Q: The target is a putative transcription regulator protein from an uncultured delta proteobacterium.

Target sequence: MYINSIERPQSLTEIAADRLRTAITEGTFSMGQPLSENMLANLFNISKTPIKQALTELRNEGLVVIVPQKGTYVFTATPEDLHQMTELREALEVKGLHCAFARNRKKLVSDLDYIYKHMLRTREEGDTLEYLRLDALFHQSIMTLSANEYLLAAYKLIAVKARAMLFHLSDRPLERKEHFEEHGLIMESLKKGDVETAAAVLRKHVYRHSHIDFSRLDDVSLHNEPLAADRIR

Starting nanobody, numbered sequentially along its chain: DVQLQASGGGSVQAGGSLRLSCVASQNITYFAELGWYRQVPGSQRERVALIRNRYIDYAGSVEGRFTISRDNAKNSIYLQMNNLKPEDSAVYYCRATLFKDYWGQGTQVTVSS

The predicted pose of the binder on its target:
Amino acid sequence: MYINSIERPQSLTEIAADRLRTAITEGTFSMGQPLSENMLANLFNISKTPIKQALTELRNEGLVVIVPQKGTYVFTATPEDLHQMTELREALEVKGLHCAFARNRKKLVSDLDYIYKHMLRTREEGDTLEYLRLDALFHQSIMTLSANEYLLAAYKLIAVKARAMLFHLSDRPLERKEHFEEHGLIMESLKKGDVETAAAVLRKHVYRHSHIDFSRLDDVSLHNEPLAADRIR
Amino acid sequence: DVQLQASGGGSVQAGGSLRLSCVASQNITYFAELGWYRQVPGSQRERVALIRNRYIDYAGSVEGRFTISRDNAKNSIYLQMNNLKPEDSAVYYCRATLFKDYWGQGTQVTVSS
């Protein structure tokens, strides 16, 4: 923000949508969980109108499903959904890395190194949720620095749902060491000016979330059945 | 219109502990950004601790000694203050931010040498 900017107040709808988005993407609400307008209005201490509007915005982002005459539910995702999202992430992130390296190399290295160091501290402290948040920031920073507004727009279209899917489907701690080391390898390659090695590591890194132990993802999917969906209506 | 009522201040000797409480008159603590700030006379309020969802941030001067928490069922925000030092003496204000900024009235903490 520049010092001469005047911040415009967010509407009730915008604030509710932001808070709900965070709750879904960071696991406060489970996949398939029913979201009652009355419950949410009570928890926010506002009327149902801005809640309905916020839920419509989240539906457009793929975070909720509005089922006529039954209700609103947090999204669900299968291992196949995660795989398909991963294919798209690879295409966007690898291209984004090449663009960011070509256009913003110094800032790319500086910003990613800062995030990497915080990931190390978070991993040492065992804070899985903060680690996953920093991982998302690492990938988002690459896309921001690509200086390609169409690539960034395409990534933003899926980023919120992709983060939510990874949070809900990839909460196993055994992945953190190898994923952390891959961030370091990306950093080392970028510092050497070797964007092709960095891209190869990034590709492997993105697919690691998708391909590790589908049997465990199947177990998580069984536990993610919507609660009481048939009991709401 | 949410009211925040802060309490739990008092006088203690250095090395002591205090627990501050802040009760909201309505449901707000579930989705709001929650915090404690402090102010000595002649200075601006400074952030002590902040919580939103699962993110917690502390001022460097209190990290490791103070713990912020909330109890959504009681509409309450807490600050546990351990190993208190004379420089922790201030008026402490709770804050909740959701649709507006809501401030408590303040509670005095005095730490003697």

A: All the structures and outcomes here are computed predictions about the binding interface, not measurements.

Q: What does F31M, in the binder's CDR1, do?

A: Predicted binding is far weaker. F31 lies against target R19, L20, F29, L43 and F44, and its backbone hydrogen-bonds to R19. With methionine there is no reliable pose, perhaps because a flexible chain fills this largely hydrophobic site less well than a flat ring.

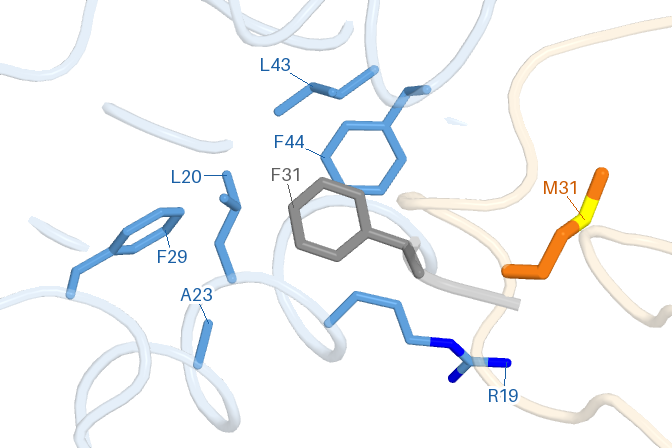
F31M is overlaid on the earlier pose, with the old side chain gray, the new one orange, and target R19, L20, F29, L43 and F44 blue. Throughout, dashed lines are the polar contacts of just the one model drawn; some don't hold up in repeat predictions, and the text doesn't count them.

Q: And L98Y, in CDR3?

A: It comes out far behind the starting design in the prediction. L98 touches target R19 and F44, and a larger ring with a polar tip may not fit there. The variant cannot be placed with confidence.

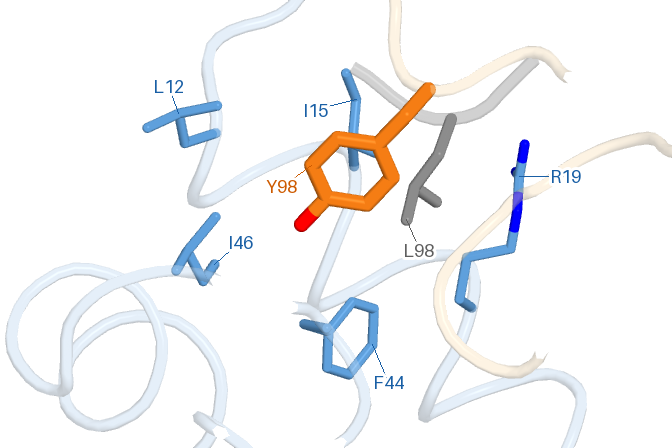
L98Y is overlaid on the earlier pose near target I15, R19 and F44.

Q: What about Y30N in CDR1 with F99K in CDR3?

A: The pair is predicted to bind much more weakly, with no dependable pose. Y30 rests on target L43, and F99 on target L12, I15, F44 and I46. A charge would plausibly suit that greasy patch poorly, but either change could be responsible.

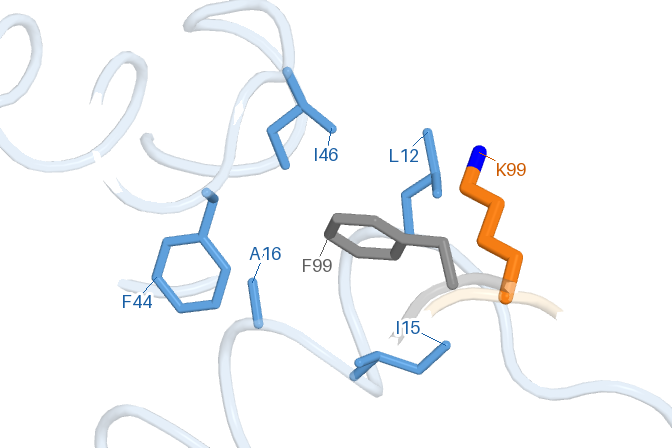
F99K is overlaid on the earlier pose beside target L12, I15, F44 and I46.

Q: How do F31W and F99Y fare together?

A: They fall far behind in the prediction. Both positions stay aromatic, yet no convincing complex emerges. Extra bulk at 31 or a hydroxyl at 99 could disturb the packing around target F44; this variant cannot separate them.

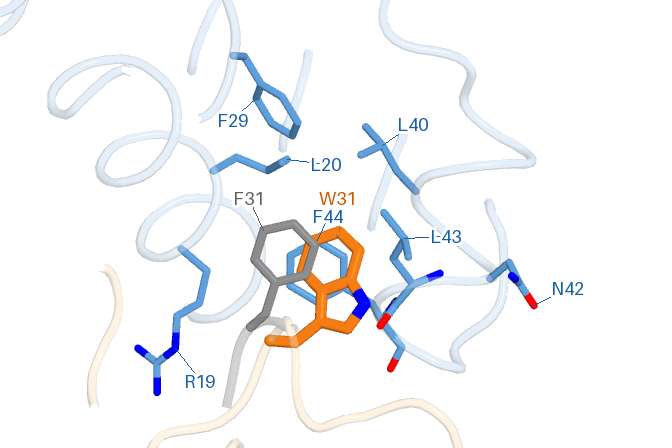
F31W is overlaid on the earlier pose among target R19, L20, F29, L43 and F44.

Q: What happens with Y30F?

A: It is predicted to bind more tightly and becomes the incumbent, the design that further changes build on. Y30 touches only target L43, whereas F30 also reaches T28 and F29. Dropping the hydroxyl probably lets the ring settle against this mostly nonpolar surface. Elsewhere, binder Y55 gains contact with target E130.

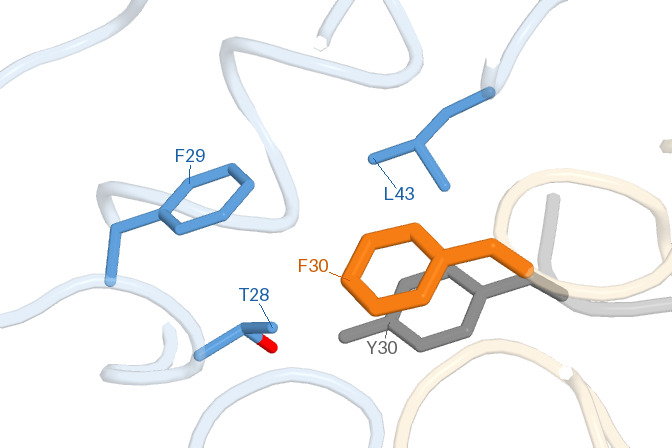
Y30F is shown with target T28, F29 and L43.

Q: What about K100T, in CDR3?

A: Predicted binding is much weaker than the incumbent's, and the pose is uncertain. K100 has no consistent contact with the target, so the contacts do not explain this.

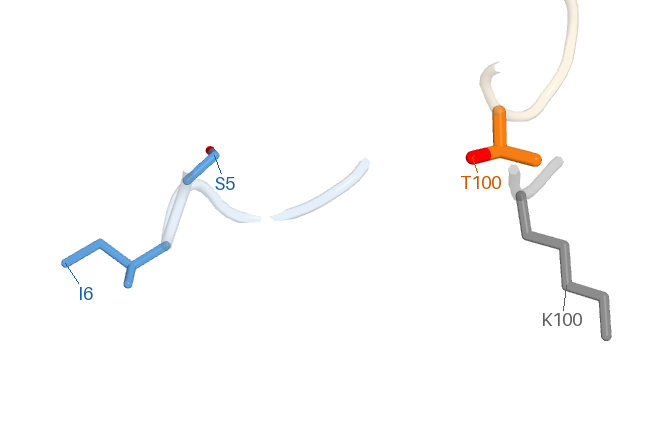
K100T is shown with target S5 and I6.

Q: And L98I?

A: This variant comes out far behind in the prediction, without a reliable pose. Isoleucine is as large as leucine but branches nearer the backbone. Taken with L98Y, this suggests that the fit against target R19 and F44 depends on shape as well as hydrophobicity.

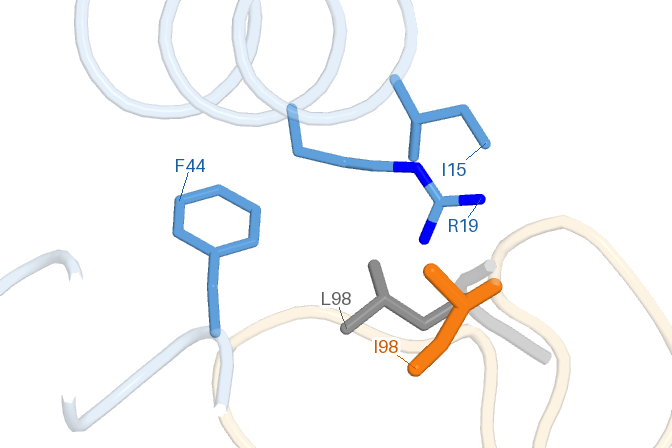
L98I is overlaid on the earlier pose near target I15, R19 and F44.

Q: How does F31M with F99P do?

A: It is predicted to bind far more weakly and cannot be placed reliably. It removes the rings that meet target F44 and the surrounding hydrophobic residues. F31M is already unfavorable alone, so proline's share is unclear, though it could distort CDR3.

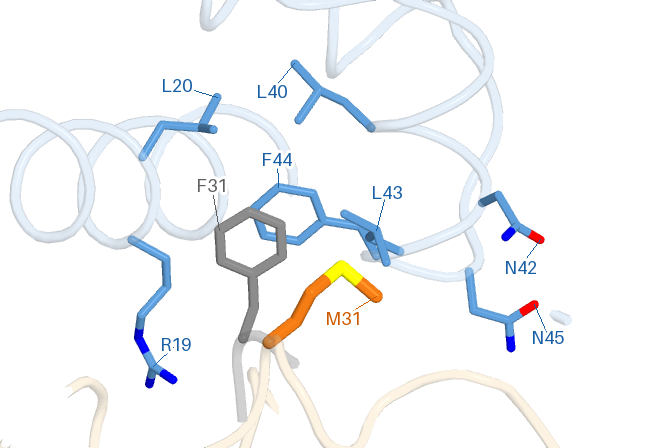
F31M is overlaid on the earlier pose beside target R19, L20, L40, L43 and F44.

Q: What do R52Y and D57R, both in CDR2, do?

A: Predicted binding is stronger, and both join F30 in the new incumbent. R52 sits near target R133, a like charge, whereas Y52 lies against target R19, T22 and L129. D57 has no steady partner, whereas R57 forms salt bridges with target E125 and D127.

The pose also shifts. Binder Y55 leaves target E130, and binder R54 trades contact with target L129 for salt bridges to E26 and E175, though it nears the target's positive R172. Better charge matching is a likely reason for the gain, but neither change can be credited alone.

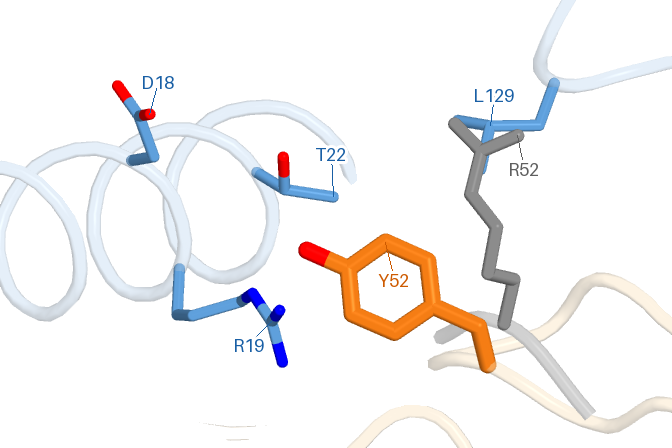
R52Y is shown with target D18, R19, T22 and L129, the old binder overlaid on the new pose.

Q: What about Y55L in CDR2 with T97H in CDR3?

A: The prediction puts them far behind. Y55 hydrogen-bonds to target E26 and nestles against it and T128, L129 and L132, while L55 only grazes target L129, E130 and R133. T97's backbone hydrogen bond to target R19 gives way to a glancing contact. Binder Y52, N53 and R54 gain hydrogen bonds, but Y52 loses target L129, and R54 its salt bridge to E26. The new bonds apparently cannot offset the losses, which may stem from either change.

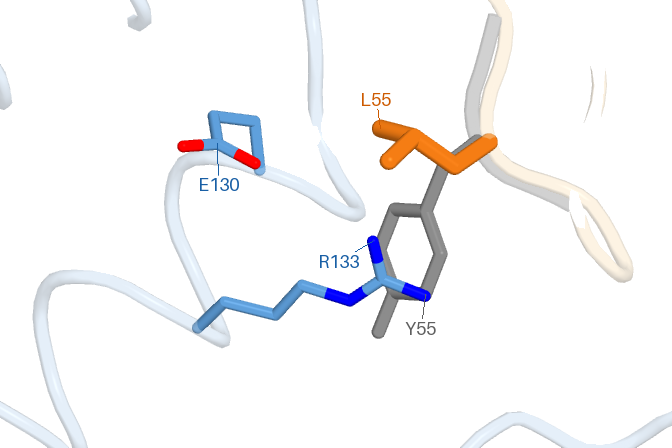
Y55L is shown with target E130 and R133, the old binder overlaid on the new pose.

Q: And F30Y?

A: Predicted binding is far weaker, again suggesting that a hydroxyl is unwelcome beside target T28, F29 and L43. No trustworthy pose emerges, although the starting design has one with this same tyrosine, so the cost may depend on the rest of the binder.

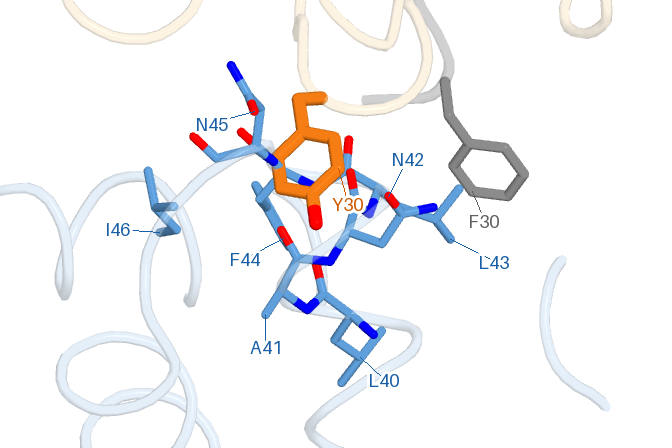
F30Y is overlaid on the earlier pose near target N42, L43 and F44.

Q: How does R54P, in CDR2, fare?

A: It is predicted to bind much more weakly, and its placement is uncertain. Proline cannot make R54's salt bridges to target E26 and E175, and it may also bend the loop unfavorably.

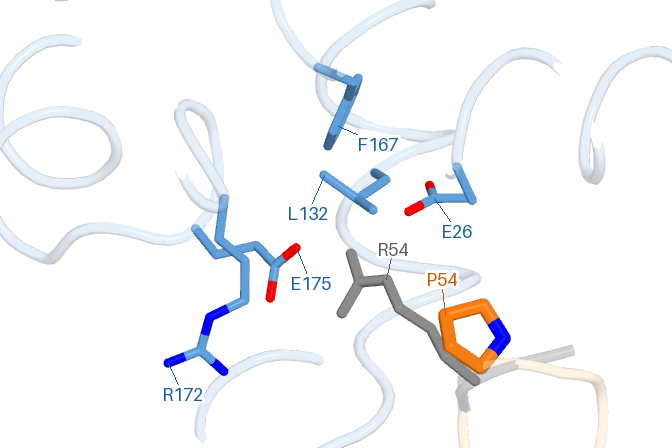
R54P is overlaid on the earlier pose beside target E26, R172 and E175.

Q: What about R57H with F99W?

A: Predicted binding is about the same, so the incumbent stays. W99 covers target L12, I15, F44 and I46 just as F99 does. H57 still touches target D127 but lacks R57's salt bridges. Binder R47 gains one to target D127, while binder R54 loses its bridge to target E26. Both changes seem tolerated, though opposing effects could be cancelling.

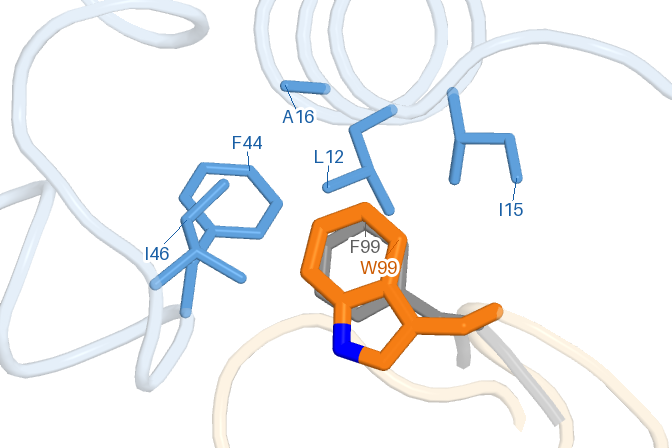
F99W is shown with target L12, I15, F44 and I46.

Q: What does F99Y do alone?

A: It lands far behind in the prediction, with no dependable pose. Since tryptophan appears to fit, size alone is an unlikely cause. More probably, the hydroxyl finds no polar partner among target L12, I15, F44 and I46.

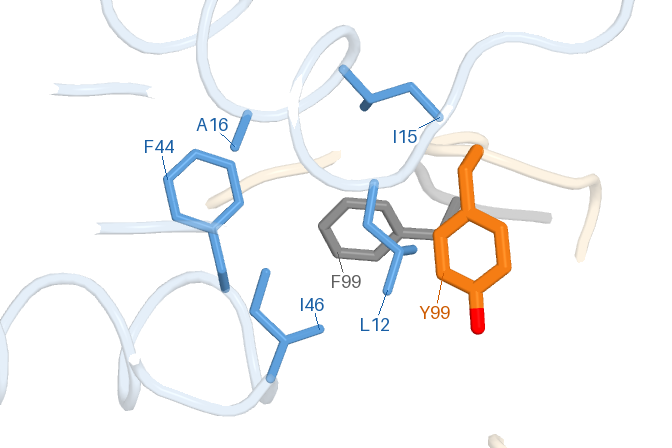
F99Y is overlaid on the earlier pose among target L12, I15, F44 and I46.

Q: And Y55F?

A: This variant comes out ahead in the prediction and becomes the incumbent. F55 gives up the hydrogen bond to target E26 but keeps the ring's contacts with E26, T128, L129 and L132, and binder Y52 gains a hydrogen bond to target T22. The ring, rather than its hydroxyl, seems to be what matters at 55.

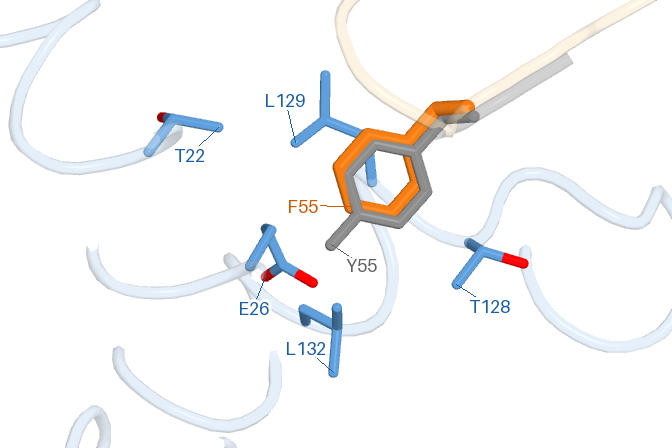
Y55F is shown with target T22, E26, T128, L129 and L132.

Q: What happens with F31N and F55L?

A: Together they are predicted to bind far more weakly, and no reliable complex forms. Asparagine brings a small polar group to F31's largely hydrophobic site, and leucine lacks the flat face that F55 sets against the target. Either could account for the drop.

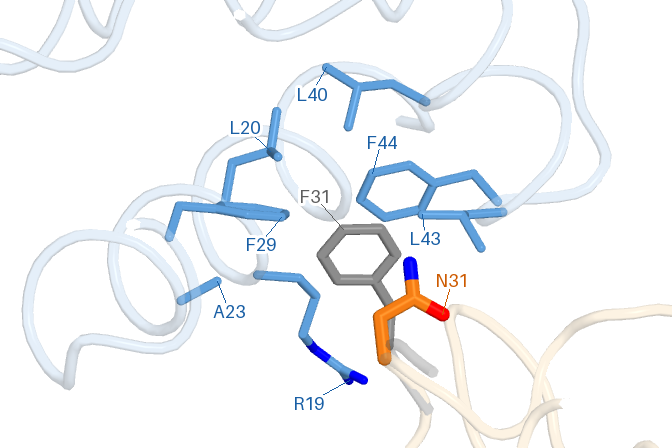
F31N is overlaid on the earlier pose among target R19, L20, F29, L40, L43 and F44.

Q: Which design is best overall?

A: The one carrying Y30F, R52Y, Y55F and D57R. It is predicted to bind far more tightly than the start, and its interface is modelled with confidence.

Final sequence: DVQLQASGGGSVQAGGSLRLSCVASQNITFFAELGWYRQVPGSQRERVALIYNRFIRYAGSVEGRFTISRDNAKNSIYLQMNNLKPEDSAVYYCRATLFKDYWGQGTQVTVSS

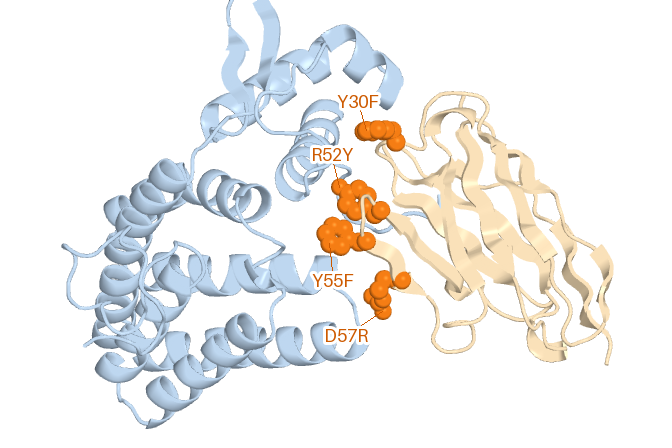
The whole final complex shows the target in pale blue and the binder in pale orange, with side chains that differ from the start as orange spheres.

Q: So what does this target want from a binder?

A: The predictions favor well-fitted hydrophobic side chains in CDR1 and CDR3. That means phenylalanine at binder positions 30 and 31 against the surface around target F29 and L43, leucine at 98 against target R19 and F44, and phenylalanine, or possibly tryptophan, at 99 against target L12, I15, F44 and I46. Modelled hydrogen bonds add support, from the binder backbone at 31 and 97 to target R19, and from the unvaried binder Q26, N27 and N53 to target N45, N42 and T28 respectively.

In CDR2, they favor tyrosine at 52 and phenylalanine at 55 around target L129, with arginines at 54 and 57 facing the target's acidic E26, E175 and D127. The gain at 52 and 57 is seen only as a pair.

They argue against tyrosine at 30 or 99, methionine at 31, isoleucine or tyrosine at 98, and proline at 54. They also favor keeping the binder's K100 over threonine, even though it has no steady contact with the target.